Biochemist: The target is the cobalamin biosynthesis protein CbiX from a Planctomycetota bacterium: MLGILLVDHGSRRAEANAQLDDMAARVARLLPPGTPLATAHLDVCAPTIADGIAVLLARGCDELRVLLYFLSDGRHVREDIPGLVRAALAAHPQVRWSMGGALGPDDVLAQLMLARAGITPASSPP

The starting binder is a nanobody, numbered sequentially along its chain: QVQLQESGGGLVQAGGSLRVSCAASGRTSGIKKMAWFRQAPGKEREFLAAMLSRDITYYGDSVRGRFTISRDYAKNSVDLQLDGLRPEDTAVYYCAADLLITYSTSESDYDYWGQGTQVTVSS

Modelled complex:
């Protein structure tokens, strides 16, 4: 069974951490019904990556897909998150996993940025 | 370590309204999703409504438009408002909670359950 782990950096601000839960709900609505989804923070606060993986394994997931709520492909994306996932799965060698990329750059994000500023994009370019 | 307690059940006339409430206690910080189900005598548990996040809710087909799930921040509870009640709505109403954000109507996706509250609708 496939399980989804949605990861952000984490924050001391409770409102910032609640935004990950809000995104998780939006993602869950786009997945096949019944797909397990856990949230996790890389640092700062619980649930940690290990915590989120533990809940997914307890639900019976044997395949994990890591989604990144990160704008860019930096050290966290390339090194820290994969390292923490491997550590959390060290006792579960038969569990397969993979990770998506950072969100940006992407045309969808550019369109969203214009929309948030109230700017109507030109219909043709580039 | 999560305990759920329903309240607000009772006897009501057809066409009437009732509000049931669910309070969570224990280690509640891990709860990501709360829902309401019901079970009539001789039937399987039926999904009614879920609160997937602070602004996303969804409903079972049989109750859409008549029942409303909401959060009462003063009581720290998740409530289900039951309007336009019919004798067919007579059932035990159960609160459920889970540590995952699953978009599902299946009872198997919830780890924590209350003991239920009886709602009886007379004709």
């Amino acid at each position: 069974m496939l399980g989804i782990l949605l990861v952000d950096h984490g924050s001391r601000r409770a409102e910032a951490n609640a935004q990950l839960d809000d995104m998780a709900a939006r993602v869950a609505r786009l997945l096949p019904p019944g797909t397990p989804l856990a949230t996790a923070h890389l640092d700062v606060c619980a649930p940690t990556i290990a915590d989120g993986i533990a809940v997914l394994l307890a639900r019976g997931c044997d395949e994990l897909r890591v989604l990144l709520y990160f704008l860019s492909d930096g050290r966290h994306v390339r090194e820290d998150i994969p390292g923490l996932v491997r550590a959390a799965l060290a006792a579960h060698p038969q569990v397969r996993w993979s990770m998506g990329g950072a969100l940006g750059p992407d045309d969808v994000l550019a369109q969203l940025m214009l929309a948030r500023a109230g700017i109507t994009p030109a219909s043709s370019p580039p | 370590q999560v305990q759920l307690q329903e309240s607000g059940g009772g006897l009501v006339q057809a066409g009437g309204s009732l509000r049931v409430s669910c309070a969570a206690s224990g280690r509640t910080s891990g709860i990501k999703k709360m829902a309401w189900f019901r079970q009539a005598p001789g039937k399987e548990r039926e999904f009614l409504a879920a609160m997937l996040s602070r602004d996303i809710t969804y409903y079972g087909d049989s109750v859409r438009g008549r029942f409303t799930i909401s959060r009462d921040y003063a009581k720290n509870s998740v409530d289900l408002q039951l309007d336009g009640l019919r004798p067919e709505d007579t059932a035990v109403y159960y609160c459920a909670a889970d540590l995952l954000i699953t978009y599902s109507t299946s009872e198997s996706d919830y780890d924590y359950w209350g003991q239920g509250t009886q709602v009886t609708v007379s004709s």

Where do they meet?

Structural biologist: The nanobody's CDR2 loop lies against the target helix bearing Asp22, Ala25, Arg26 and Arg29, while Lys32 in CDR1 pairs with target Asp21. CDR3 makes backbone hydrogen bonds to target Gly34 and Leu37 and reaches Val55 and Arg59 on another target helix. All structures and outcomes here are computed, with designs judged by predicted interface score instead of measured affinity.

Biochemist: What does Thr102Ile in CDR3 do?

Structural biologist: It is superior by the score and becomes the working design. Threonine rests against target Gly34; isoleucine also reaches Pro36, whose nonpolar ring plausibly suits a hydrocarbon neighbor. Binder Ile101 gives up its contact with target Ala25.

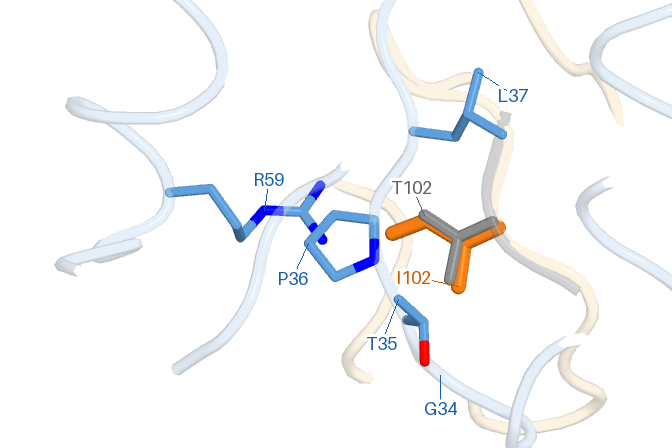
Thr102Ile, with the old side chain gray, the new one orange, and target residues including Gly34 and Pro36 blue. These views use one predicted model apiece and draw its polar contacts as dashes; the discussion ignores those that don't recur across predictions.

Biochemist: And Asp55Trp with Leu100Ile?

Structural biologist: That design is far inferior by the score. Beforehand, binder Asp55 pairs with target Arg26, and binder Leu100 nestles among target Ala38, Val55, Leu56 and Arg59. The variant cannot be placed reliably, so neither mutation can be singled out.

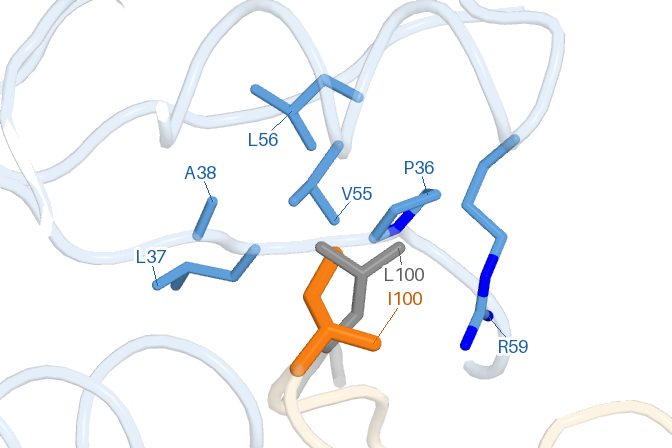
Leu100Ile among target Ala38, Val55, Leu56 and Arg59.

Biochemist: What about Lys33Met with Asp55Thr?

Structural biologist: By the score it is superior, and both mutations join the working design. Binder position 33 has no consistent target contact either way. At 55, threonine trades the salt bridge to target Arg26 for a hydrogen bond to Asp22, which the old aspartate probably repels. Binder Ser53 also bonds to that target acid, while binder Arg54 leaves it for target Ala18. Relief of repulsion is plausible, though this pair doesn't isolate it.

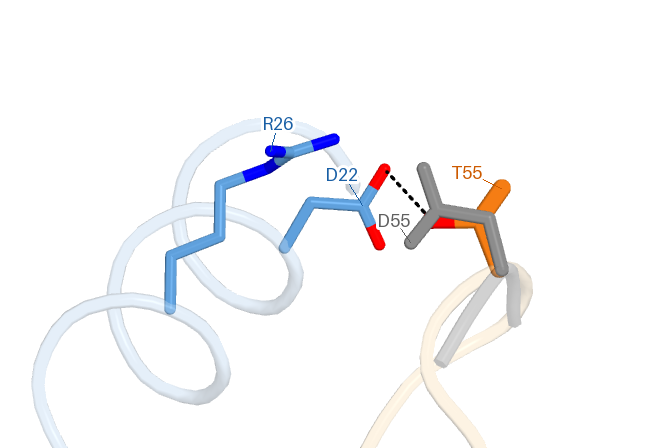
Asp55Thr beside target Asp22 and Arg26.

Biochemist: How do Ser53Lys and Asp109Tyr fare?

Structural biologist: Together they are far inferior by the score. They replace the serine bonded to target Asp22 and a CDR3 aspartate that grazes target Gly34 and Arg59. Lysine may be too long here despite its complementary charge, but there is no trustworthy arrangement to confirm that.

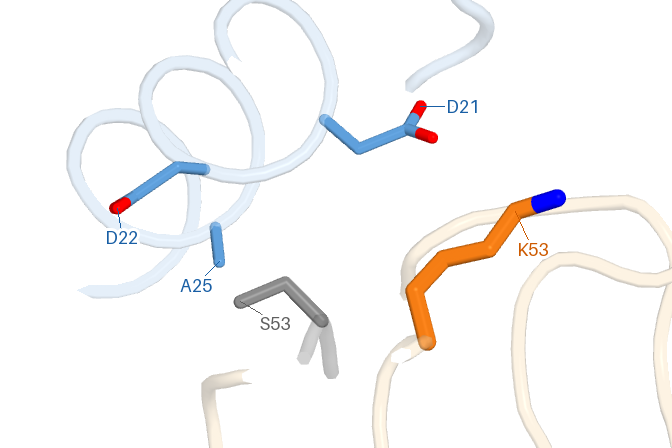
Ser53Lys near target Asp21, Asp22 and Ala25.

Biochemist: Take Arg54Ala with Ile102Phe.

Structural biologist: The score rates this far inferior. Alanine loses arginine's contact with target Ala18, and phenylalanine keeps target Gly34 but misses Pro36. Either loss of packing could matter.

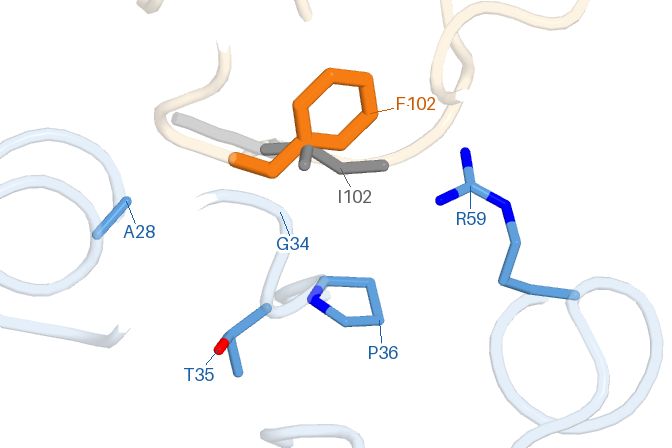
Ile102Phe by target Gly34, Thr35 and Pro36.

Biochemist: What happens with Ile56Glu in CDR2?

Structural biologist: It is about level by the score, so the working design keeps isoleucine, which lies against target Ala25, Arg26 and Arg29. Glutamate still contacts Ala25 and forms salt bridges with both arginines, and binder Thr57 adds a backbone hydrogen bond to target Arg29. The cost of stripping water from these charges may cancel the gain.

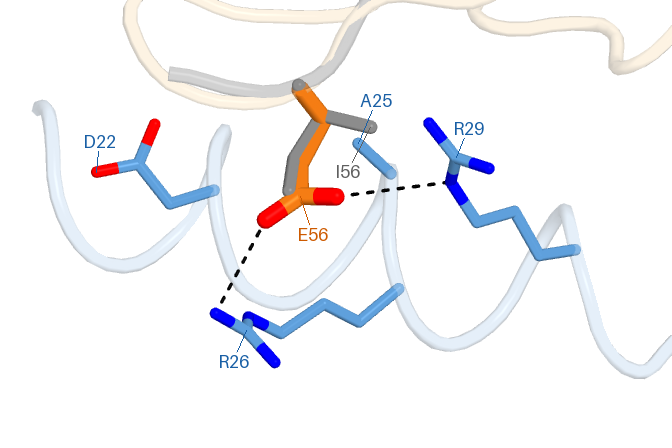
Ile56Glu facing target Ala25, Arg26 and Arg29.

Biochemist: And Leu52Trp, in the same loop?

Structural biologist: Tryptophan is far inferior by the score. Leucine sits against target Ala25, whereas the large ring only skims Ala25 and Asp21. It probably cannot fit snugly against this helix.

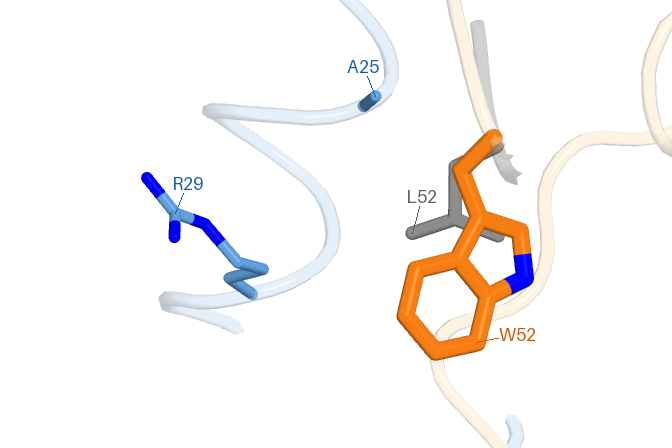
Leu52Trp beside target Ala25 and Arg29.

Biochemist: What about Leu52Val?

Structural biologist: It is inferior by the score. Valine still meets target Ala25, but binder Ser53 and Arg54 lose target Asp22 and Ala18, respectively. A shorter side chain may reseat CDR2, and a new backbone hydrogen bond between binder Asp109 and target Arg59 evidently doesn't compensate.

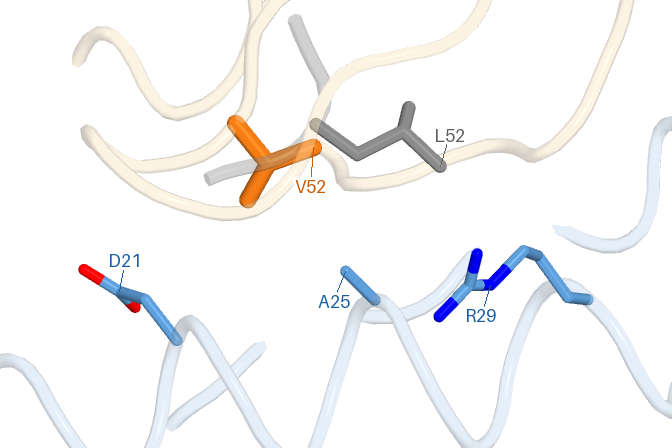
Leu52Val near target Asp21, Ala25 and Arg29.

Biochemist: Suppose Ser53Asp comes with Ile101Leu.

Structural biologist: The result is far inferior by the score. Aspartate gives up serine's bond to target Asp22 and sits near the like-charged Asp21. Leucine retains isoleucine's contact with target Ala24 and backbone bond to Leu37, adding packing on Leu37. Binder Leu52, Arg54 and Tyr103 all lose contacts. Repulsion is my suspicion, but leucine isn't cleared.

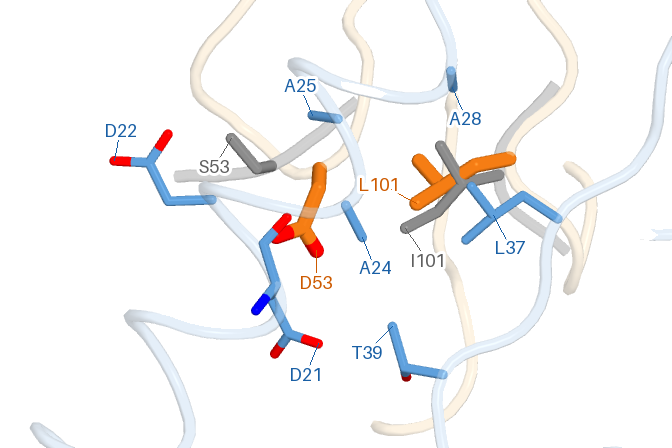
Ser53Asp and Ile101Leu with target Asp21, Asp22, Ala24 and Leu37.

Biochemist: And Ile101His with Asp109Tyr?

Structural biologist: Far inferior by the score. A polar ring replaces the hydrocarbon against target Ala24, and tyrosine replaces a peripheral aspartate. The modelled placement is too uncertain for contacts to explain the drop.

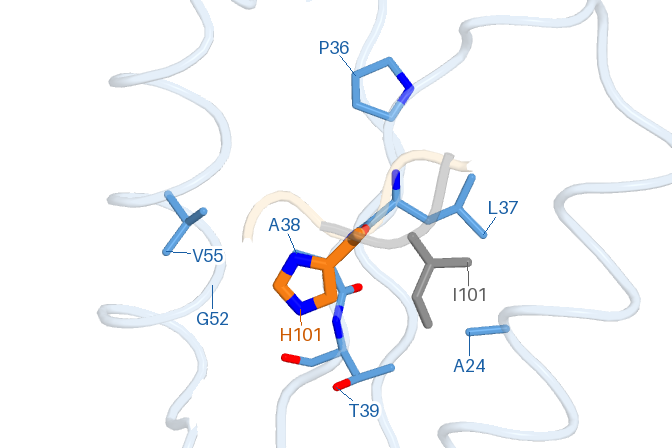
Ile101His laid onto the earlier design's pose, near target Ala24 and Leu37.

Biochemist: What if Thr55Asp and Ile102Thr restore those starting residues?

Structural biologist: That design is far inferior by the score. Aspartate again sits near target Asp22 without the hydrogen bond, and threonine loses target Pro36. The salt bridge from binder Asp111 to target Arg59 also goes. Binder Met33 remains, so it cannot sustain the earlier gains alone.

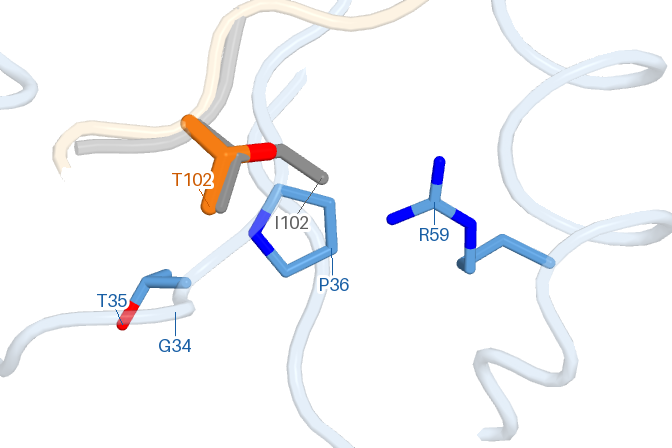
Ile102Thr beside target Gly34 and Pro36.

Biochemist: How about Lys32His with Leu100Trp?

Structural biologist: By the score, the pair is far inferior. The original lysine pairs with target Asp21 and hydrogen-bonds to Thr39, while leucine fills the patch around target Ala38 and Val55. Histidine is shorter and mostly neutral, and tryptophan may overcrowd the patch, but no dependable structure emerges to show it.

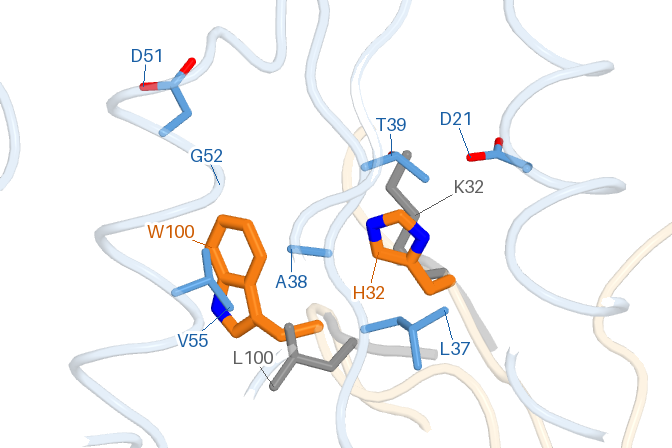
Lys32His and Leu100Trp laid onto the earlier design's pose, near target Asp21, Ala38, Thr39 and Val55.

Biochemist: What do Ser104Gly and Asp109Phe do?

Structural biologist: This design is superior by the score, and both mutations enter the working design. Position 104 stays marginal, brushing target Pro33 instead of Gly34. Phenylalanine settles against target Gly34, which aspartate hardly reaches, and binder Leu52 gains target Arg29. The ring may cover exposed backbone, or glycine may ease the CDR3 conformation; their contributions aren't separated.

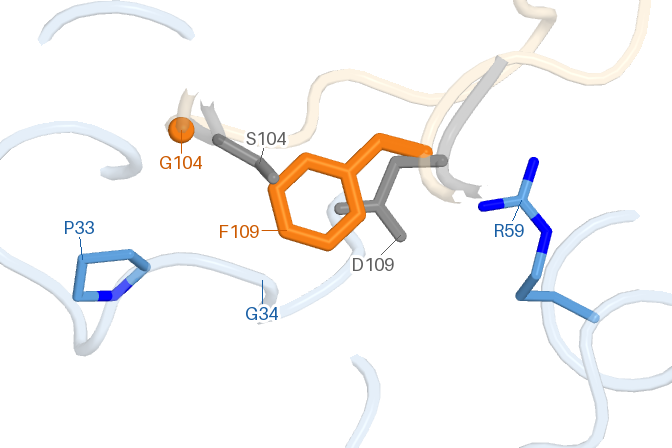
Ser104Gly and Asp109Phe with target Pro33, Gly34 and Arg59.

Biochemist: And Ile102Tyr with Gly104Ile?

Structural biologist: They are far inferior by the score. Tyrosine keeps target Gly34 and Pro36, adds Thr35 and hydrogen-bonds to Arg59, while the new isoleucine presses against target Pro33. However, binder Tyr103 loses its backbone bond to target Gly34, and binder Leu52 loses target Arg29. The added bulk may pull the backbones out of alignment.

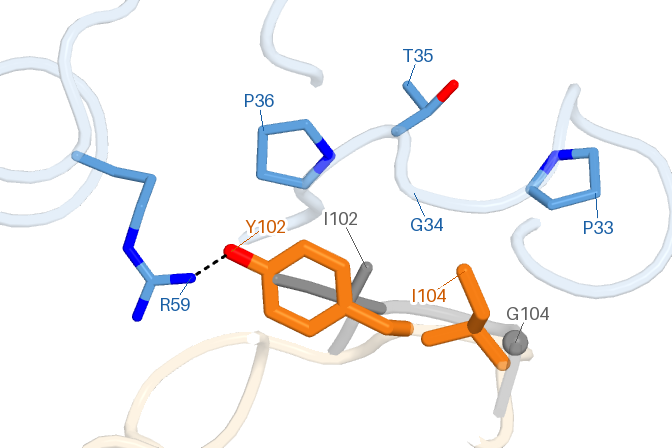
Ile102Tyr and Gly104Ile with target Pro33 through Pro36 and Arg59.

Biochemist: What comes of Ser53Asn with Leu100Ile?

Structural biologist: A design far inferior by the score. Asparagine leans on target Asp21 instead of bonding to Asp22. Isoleucine gains target Pro36 but loses Leu37 and Leu56, and binder Lys32 loses its bond to target Thr39. Length and branching may both matter, though neither mutation appears alone.

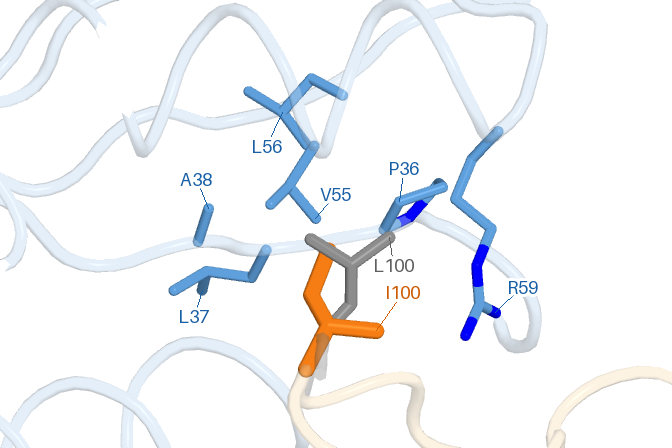
Leu100Ile among target Pro36, Leu37, Val55 and Leu56.

Biochemist: How does Lys32Arg compare?

Structural biologist: Arginine is inferior by the score. It keeps the charge but only grazes target Asp21, Thr39 and Pro47, without lysine's salt bridge or hydrogen bond. Its broad, flat tip presumably fits less well than a compact amine.

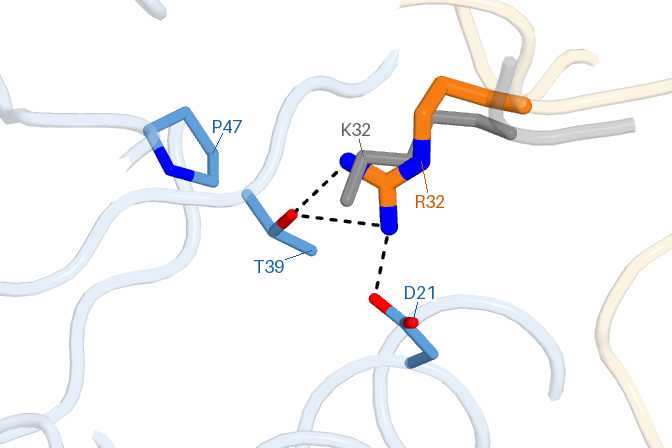
Lys32Arg near target Asp21, Thr39 and Pro47.

Biochemist: And Leu52Val on the current working design?

Structural biologist: It is again inferior by the score. Valine holds target Ala25 but falls short of Arg29. Binder Thr55 loses its bond to target Asp22, and binder Ile56 loses target Arg26, again suggesting that leucine helps seat its neighbors.

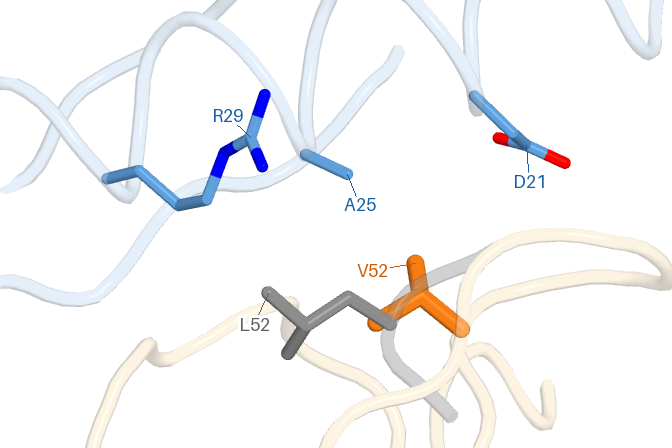
Leu52Val facing target Asp21, Ala25 and Arg29.

Biochemist: Which design is best overall?

Structural biologist: The one carrying Lys33Met, Asp55Thr, Thr102Ile, Ser104Gly and Asp109Phe. It is far superior to the start by the score, with a confidently predicted interface. Its sequence is: QVQLQESGGGLVQAGGSLRVSCAASGRTSGIKMMAWFRQAPGKEREFLAAMLSRTITYYGDSVRGRFTISRDYAKNSVDLQLDGLRPEDTAVYYCAADLLIIYGTSESFYDYWGQGTQVTVSS

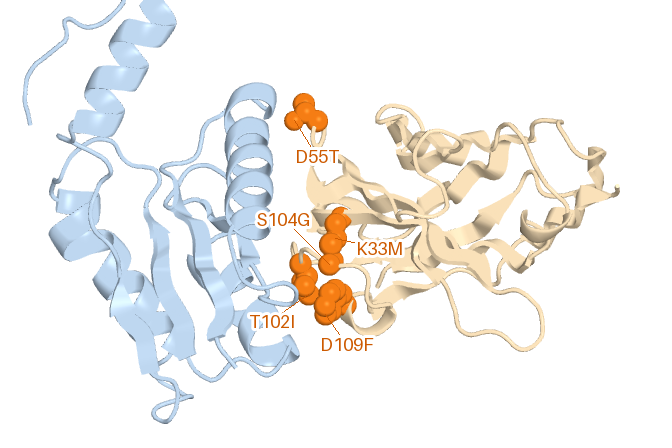
The final complex, with the target pale blue, the binder pale orange, and side chains that differ from the start as orange spheres.

Biochemist: So what does this target want from a binder?

Structural biologist: The predictions favor aliphatic side chains in CDR3: Leu100 against the target's Val55 patch, Ile101 against its Ala24, and Ile102 against its Pro36. Binder Ile101 and Tyr103 supply backbone hydrogen bonds, binder Phe109 covers target Gly34, and binder Asp98 and Asp111 pair with target Arg59.

In the other binder loops, they favor Lys32 for target Asp21 and Thr39, leucine over valine or tryptophan at 52, and small, neutral hydroxyl side chains at 53 and 55 for target Asp22. Binder position 56 accepts isoleucine or glutamate. They disfavor arginine at binder position 32 and, judging only from paired mutations, acids at 53 or 55, aromatic rings at 100 through 102, and extra packing that costs a backbone hydrogen bond.